Client: My target is 50S ribosomal protein L25 from a Chlamydiota bacterium: MKLNASTCSRESKRDIKLMKLDGFIPAIIYKKGEASHKIRILKKEFEAHLRHIEKGHLATTVFTVHMNGKDEKMIVKGIEYTKTTYEVLHIDFQPLTEGHIKVRVPVVLLGEKDCEAVKAGFSLKQAKRFIRVEAPVKHIPAKFEINVRSLQPREKVRVADLQKEAHVRILAADNELIVTASK

My starting minibinder is: GYEGLSEDEREEKEEEEQFDKEMFAQQAREYMEMNGIKEPQVEPFRKVKKLFEYLKSQGRYMKKEDLKKLQ

Modelled complex:
């Protein structure tokens, strides 16, 4: 997902106001232990990309930020929104550099409609909608999928039940609950 | 709250808050698109927010079917 960016001045409230009137969103590129880089991106470009991102998958979506004739891959660390209309006010980017990063990876349930416990009148309670991981950039999973078709009443799926990947460190305790079928 | 939270527990809470904001924003935009609302408006967002918070209080998360019923 490509975003055209440029450096920007933020020395006054007027600068920020004019930027927003011109259809830009202020953003910061965070590098741990370094001064942040202040940039701006096109609001229409970012909002168009958001429409194609599955709900809850923003943090694992890779953006290609084009600036000064160069492309750099980034993820969204955080977004600030207006309180009344939830328009995007500010974006925090984290570069995908060589080495390990921490990211929230969404948990997706498969087979909810065919779930045996749901057919028996139980409700799926998803205690963890995402799981934080630390991994090399190229090994970060886009999502964790959990098939609940065969989930029995009161049965529990815990972090320990996830398939282990050699390069992916899960930042949750093995006994933490992910999903259960309860009344 | 979480008094005496470790650094890891605090980070988890912050990530949960960010996840909720992103999820709600995407669902509210979907609602507006379903109803042909092209510009952000206070009432459509307030309507979706009330439902989102209600479902969350019941241990549920909003689905597309819930958005359709809100119409």
């Amino acid at each position: 997902m490509k975003l055209n960016a440029s450096t920007c001045s933020r020395e006054s409230k007027r600068d920020i106001k004019l930027m927003k009137l011109d259809g830009f969103i202020p953003a910061i590129i965070y590098k741990k232990g370094e001064a942040s880089h202040k940039i701006r991106i096109l609001k229409k470009e970012f909002e168009a990309h958001l429409r194609h991102i599955e709900k809850g998958h923003l943090a694992t979506t890779v953006f290609t930020v084009h600036m000064n004739g160069k492309d750099e891959k980034m993820i969204v660390k955080g977004i600030e929104y207006t309180k009344t209309t939830y328009e995007v006010l500010h974006i925090d980017f984290q570069p995908l550099t060589e080495g390990h990063i921490k990211v929230r990876v969404p948990v997706v349930l498969l087979g909810e409609k065919d779930c045996e416990a749901v057919k028996a009148g139980f409700s799926l309670k998803q205690a963890k909608r995402f799981i934080r991981v630390e991994a090399p950039v190229k090994h970060i999973p886009a999502k964790f999928e959990i098939n609940v078709r065969s989930l029995q009443p009161r049965e529990k799926v815990r972090v320990a039940d996830l398939q282990k990947e050699a390069h992916v460190r899960i930042l949750a305790a093995d006994n933490e609950l992910i999903v259960t079928a309860s009344k | 709250g979480y008094e005496g939270l470790s650094e890891d527990e605090r980070e988890e809470k912050e990530e949960e808050e960010q996840f909720d904001k992103e999820m709600f924003a995407q669902q509210a935009r979907e609602y507006m698109e379903m109803n042909g609302i092209k510009e952000p408006q206070v009432e459509p967002f307030r309507k979706v927010k009330k439902l989102f918070e209600y479902l969350k209080s019941q241990g549920r998360y909003m689905k597309k079917e819930d958005l359709k019923k809100l119409q």

Where do they meet?

Consultant: The binder's first helix lies across target strands and loops, with help from binder Pro40 and Phe45. The target offers basic side chains (Lys55, Arg104, Arg129, Arg132) and aromatic ones (Tyr81, Tyr86, Phe130). All structures and binding effects here are computed, not measured. The best design so far serves as the template for each variant.

Client: Binder Ala25 sits against target Tyr81 and Tyr86. Does A25H compromise recognition?

Consultant: No, predicted recognition is unaffected, so the template stays. Histidine keeps both contacts and hydrogen-bonds to the Tyr86 backbone, with no evident net benefit.

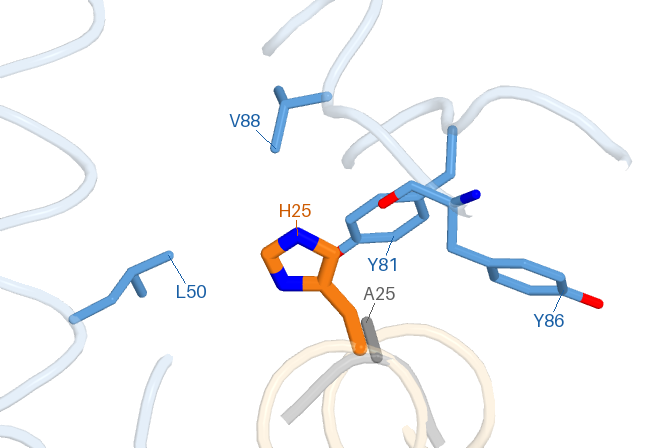
A25H near target Tyr81 and Tyr86, with the old side chain gray, the new one orange and target residues blue. In every panel, a dashed line is a polar contact in that particular model; only those that persist from model to model count as bonds in the text.

Client: Binder Glu12 grazes target Lys128, Phe130 and Arg132, while Glu16 rests on Phe130. Is E12R/E16V tighter or looser than the template?

Consultant: Looser, by prediction. Val16 still touches Phe130. Arg12 pairs with target Glu176 but approaches Lys128, and binder Asp20 loses its salt bridge to Arg129. Charge repulsion may contribute, though the substitutions aren't separated here.

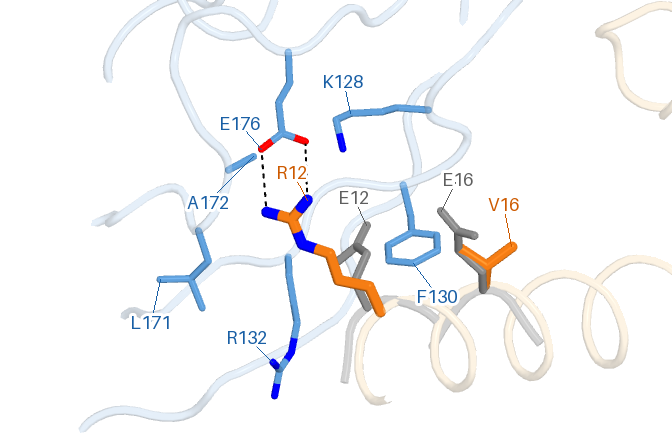
E12R/E16V near target Lys128, Phe130, Arg132 and Glu176.

Client: Binder Glu15 bridges to target Lys77 and Arg104 and touches Phe130 and Arg132. Would you keep E15D or drop it?

Consultant: Keep it; predicted binding improves, making this the template. Asp15 bridges to Arg104 and Arg132, giving up Lys77, and binder Asp8 gains a bridge to target Lys102. The shorter acid probably fits better between the arginines.

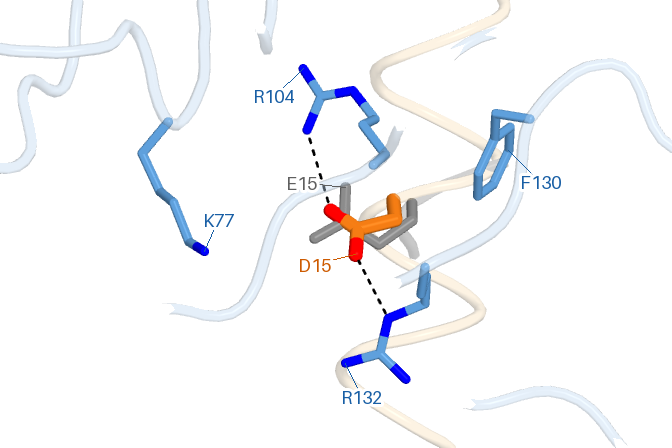
E15D among target Lys77, Arg104, Phe130 and Arg132.

Client: Binder Gln18 touches target Gly78 and hydrogen-bonds to the Ile79 backbone; binder Glu33 pairs with target Arg51. Does Q18D/E33Y harm recognition?

Consultant: No, it's predicted to be unchanged, and the template stands. Asp18 only skims Lys77 and Arg104, and Tyr33 finds no lasting partner. Binder Glu22 gains hydrogen bonds to the target's Gly56 and His57 backbone, perhaps compensating.

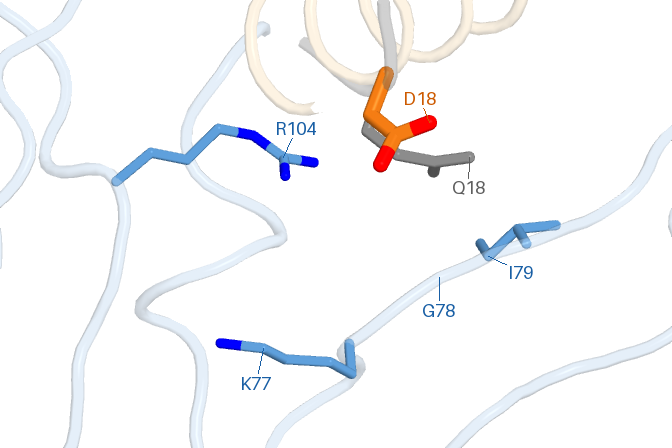
Q18D near target Lys77, Gly78, Ile79 and Arg104.

Client: Binder Asp15 holds target Arg104 and Arg132 beside Phe130. Is D15Y tighter or looser?

Consultant: Far looser in the prediction. Tyrosine touches all three but forms neither salt bridge, and binder Glu11 loses its bridge to target Lys102. This particular ring apparently fails to repay the lost charge pairing.

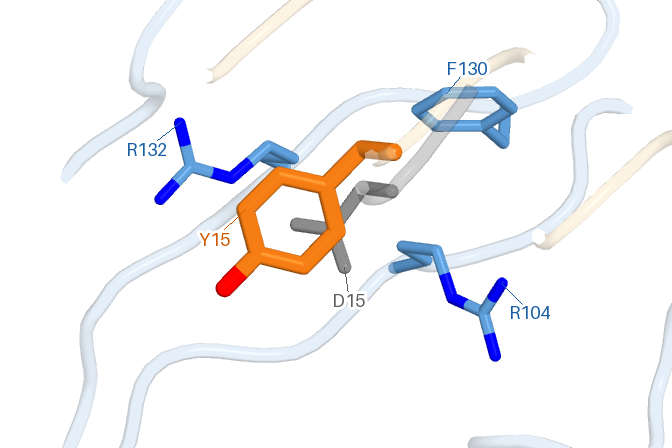
D15Y against target Arg104, Phe130 and Arg132.

Client: Binder Gln27 lies against target Lys55. Keep Q27F or drop it?

Consultant: Keep it as the new template; modelled binding improves. Phenylalanine also meets Lys55, and its ring plausibly suits the lysine's hydrocarbon stem. Binder Glu16 and Lys21 also gain bridges to target Arg129 and Glu80, respectively.

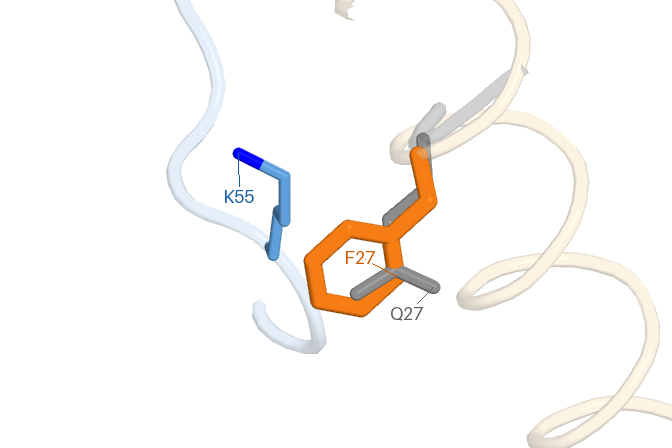
Q27F beside target Lys55.

Client: Binder Glu16 now pairs with target Arg129 while touching Phe130, and binder Glu30 pairs with target Lys55. Does E16Y/E30W compromise recognition?

Consultant: Yes, predicted recognition suffers. Both bridges go. Tyr16 keeps Phe130 and hydrogen-bonds to Lys128, while Trp30 hardly reaches Lys55, which now has binder Lys64 nearby. Poorer charge matching is plausible, but neither substitution can be singled out.

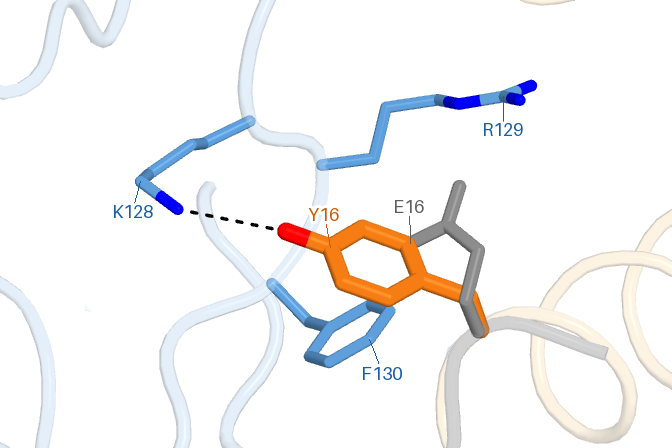
E16Y near target Lys128, Arg129 and Phe130.

Client: Binder Asp20 also bridges to target Arg129. Is D20E tighter or looser?

Consultant: Neither; computed affinity matches the template, which stays. Glu20 has no stable contact, and Glu16 releases Arg129 too, suggesting these bridges contribute little.

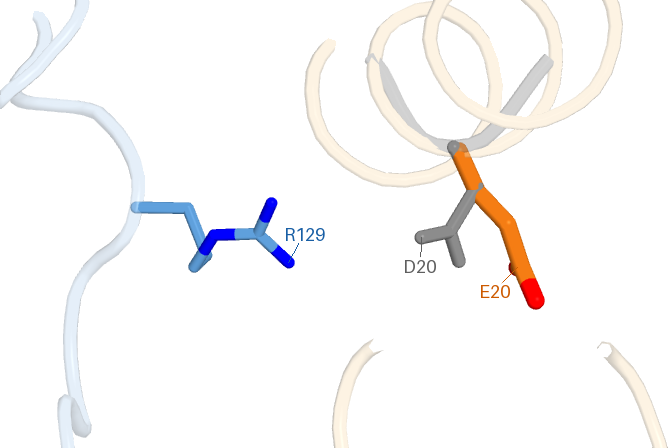
D20E near target Arg129.

Client: Binder Glu22 touches target Leu58 and bridges to Arg104. Would you keep E22V?

Consultant: Drop it; predicted binding suffers badly. Valine retains Leu58 but loses the bridge, and a new pairing of binder Arg29 with target Glu47 doesn't rescue it. This spot probably needs a polar side chain.

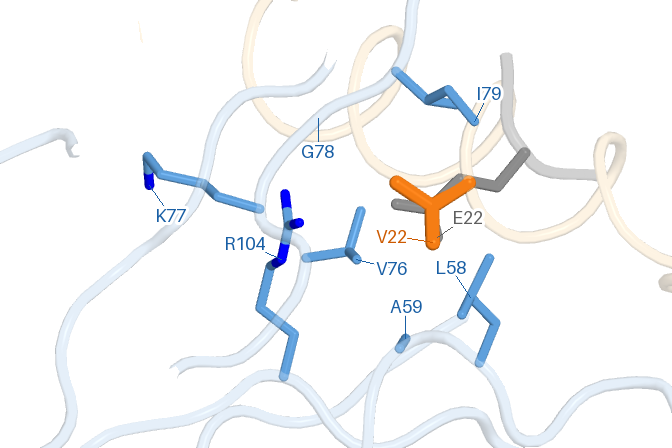
E22V near target Leu58, Lys77 and Arg104.

Client: Binder Phe19 contacts target Gly56, Arg104, Arg129 and Phe130; binder Pro40 contacts target Thr85 and Glu87. Does F19N/P40Y impair recognition?

Consultant: No, the predictions show little change, so the template remains. Asn19 keeps only Arg104 and Phe130, while Tyr40 retains proline's partners. Binder Arg29 gains a hydrogen bond to the target's Tyr86 backbone, so gains and losses may cancel.

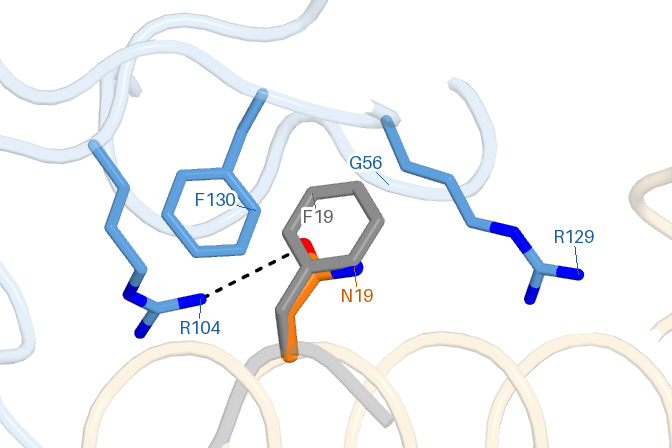
F19N near target Gly56, Arg104, Arg129 and Phe130.

Client: Binder Gln41, in a loop, just brushes target Thr85. Is Q41R tighter or looser?

Consultant: Neither, by prediction, so it isn't adopted. Arginine's contact is equally faint, as expected at the interface's edge.

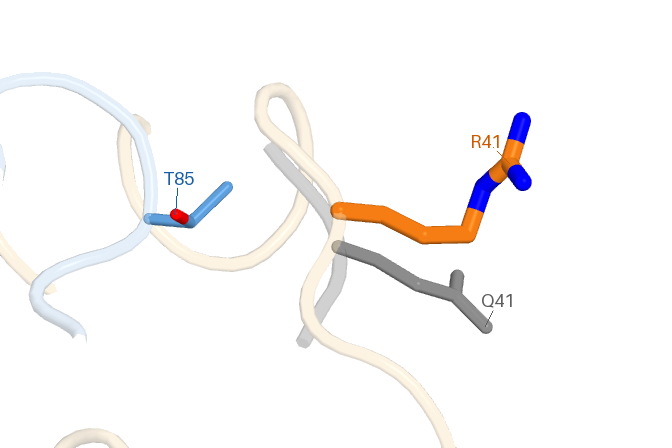
Q41R near target Thr85.

Client: What about E16V alone, where binder Glu16 meets target Arg129 and Phe130? Keep or drop?

Consultant: Either way; predicted binding doesn't shift, and the template keeps glutamate. Valine retains Phe130 without the Arg129 bridge. That points toward Arg12 as the trouble in E12R/E16V, although the template differed then.

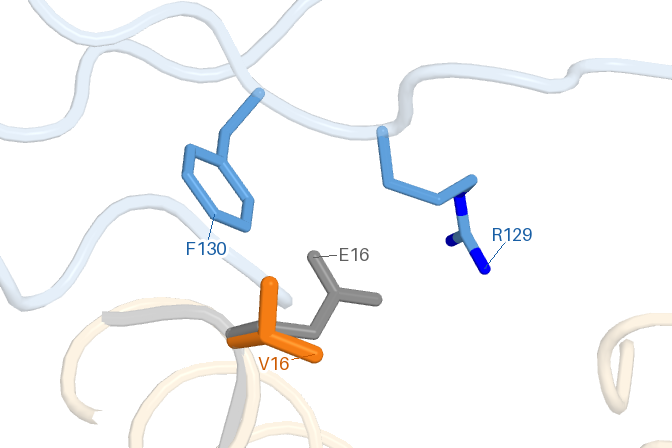
E16V near target Arg129 and Phe130.

Client: Binder Lys63, in a loop, pairs with target Glu112. Does K63S compromise recognition?

Consultant: No, modelled recognition holds level, and the template is unchanged. Serine makes no lasting contact, so this outlying bridge seems dispensable.

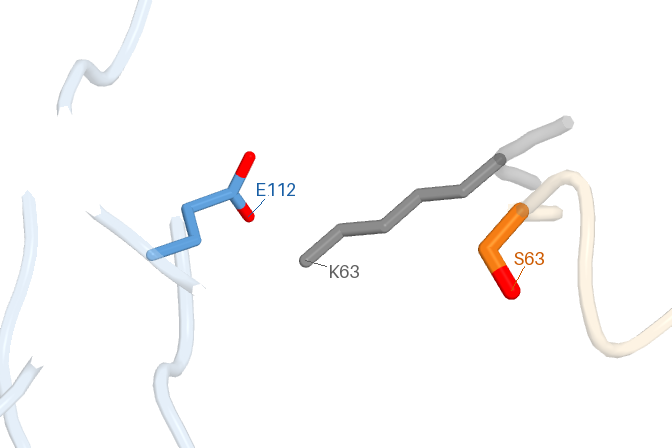
K63S near target Glu112.

Client: Binder Phe24 rests on target Tyr86, and binder Ala28 has no stable partner. Is F24L/A28Y tighter or looser?

Consultant: Tighter, by prediction, and it becomes the template. Leu24 keeps Tyr86, while Tyr28 lightly touches Thr85 and Tyr86. The pair may fit that loop better, but such modest contact changes don't explain the gain or assign credit.

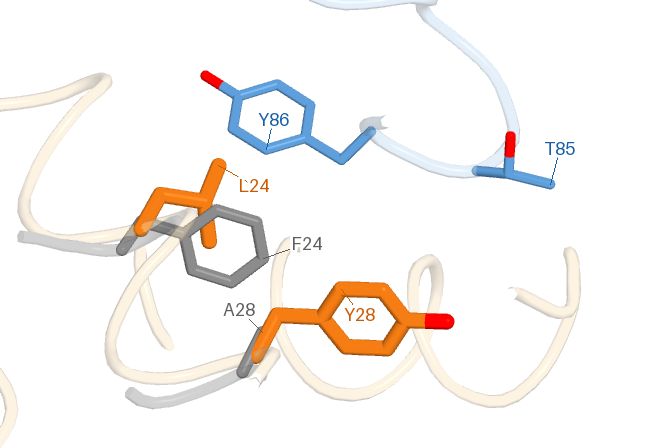
F24L/A28Y beside target Thr85 and Tyr86.

Client: Binder Glu12 touches target Arg132, and binder Asp15 bridges to Arg104 and Arg132 beside Phe130. Keep E12Q/D15F or drop it?

Consultant: Either way; computed binding is about the same, so the template stays. Phe15 loses the bridges but spreads across target Lys102, Val103, Arg104, Phe130 and Arg132. Gln12 hydrogen-bonds to Arg132, and binder Asp8 switches its bridge from Lys102 to Arg132. These may offset the lost acid, as tyrosine alone could not, so position 15 needn't always be charged.

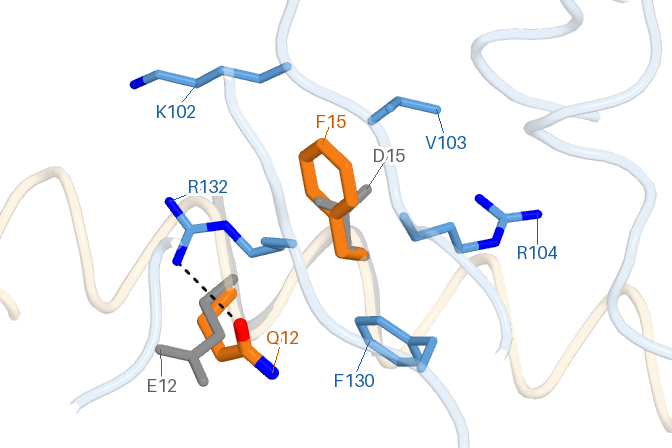
E12Q/D15F near target Lys102, Val103, Arg104, Phe130 and Arg132.

Client: In this template, binder Glu22 hydrogen-bonds to the backbone of target Gly56, His57 and Leu58. Does E22L compromise recognition?

Consultant: Yes, severely, according to the prediction. Leucine touches Gly56 and Leu58 but cannot supply those hydrogen bonds, and binder Asp8 and Glu11 lose their bridges to target Lys102. As with valine, nonpolar contact seems a poor replacement for the carboxylate.

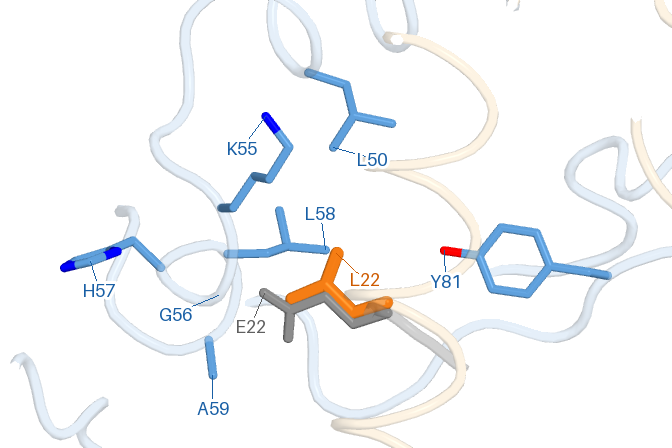
E22L near target Gly56, His57 and Leu58.

Client: Which design comes out best?

Consultant: E15D/F24L/Q27F/A28Y, predicted to bind far better than the start, with a confidently modelled interface: GYEGLSEDEREEKEDEEQFDKEMLAQFYREYMEMNGIKEPQVEPFRKVKKLFEYLKSQGRYMKKEDLKKLQ

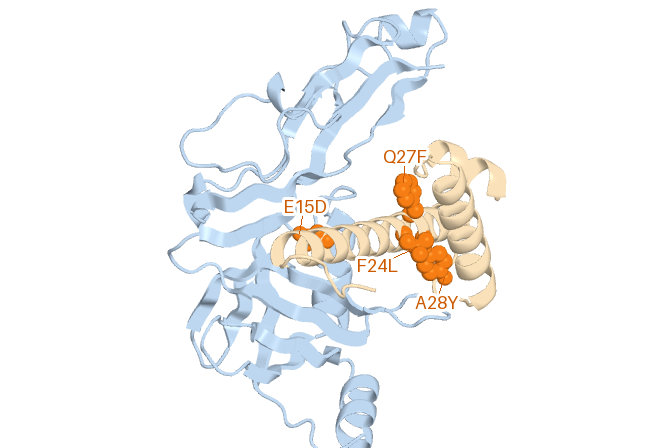
The whole final complex, with the target pale blue, the binder pale orange and side chains that differ from the start as orange spheres.

Client: So what does this target want from a binder?

Consultant: The predictions favor a helix with well-placed acids. Keep binder Glu22, whose carboxylate can engage the target's Gly56 to Leu58 backbone or Arg104, and prefer Asp15 between target Arg104 and Arg132. They also favor Phe27 against target Lys55, and Leu24 together with Tyr28 beside target Tyr86.

The bridges from binder positions 16, 20 and 63 look optional, and positions 25 and 41 tolerate the larger residues tried. Avoid valine or leucine at 22, tyrosine alone at 15, the E16Y/E30W combination and, less certainly, arginine at 12.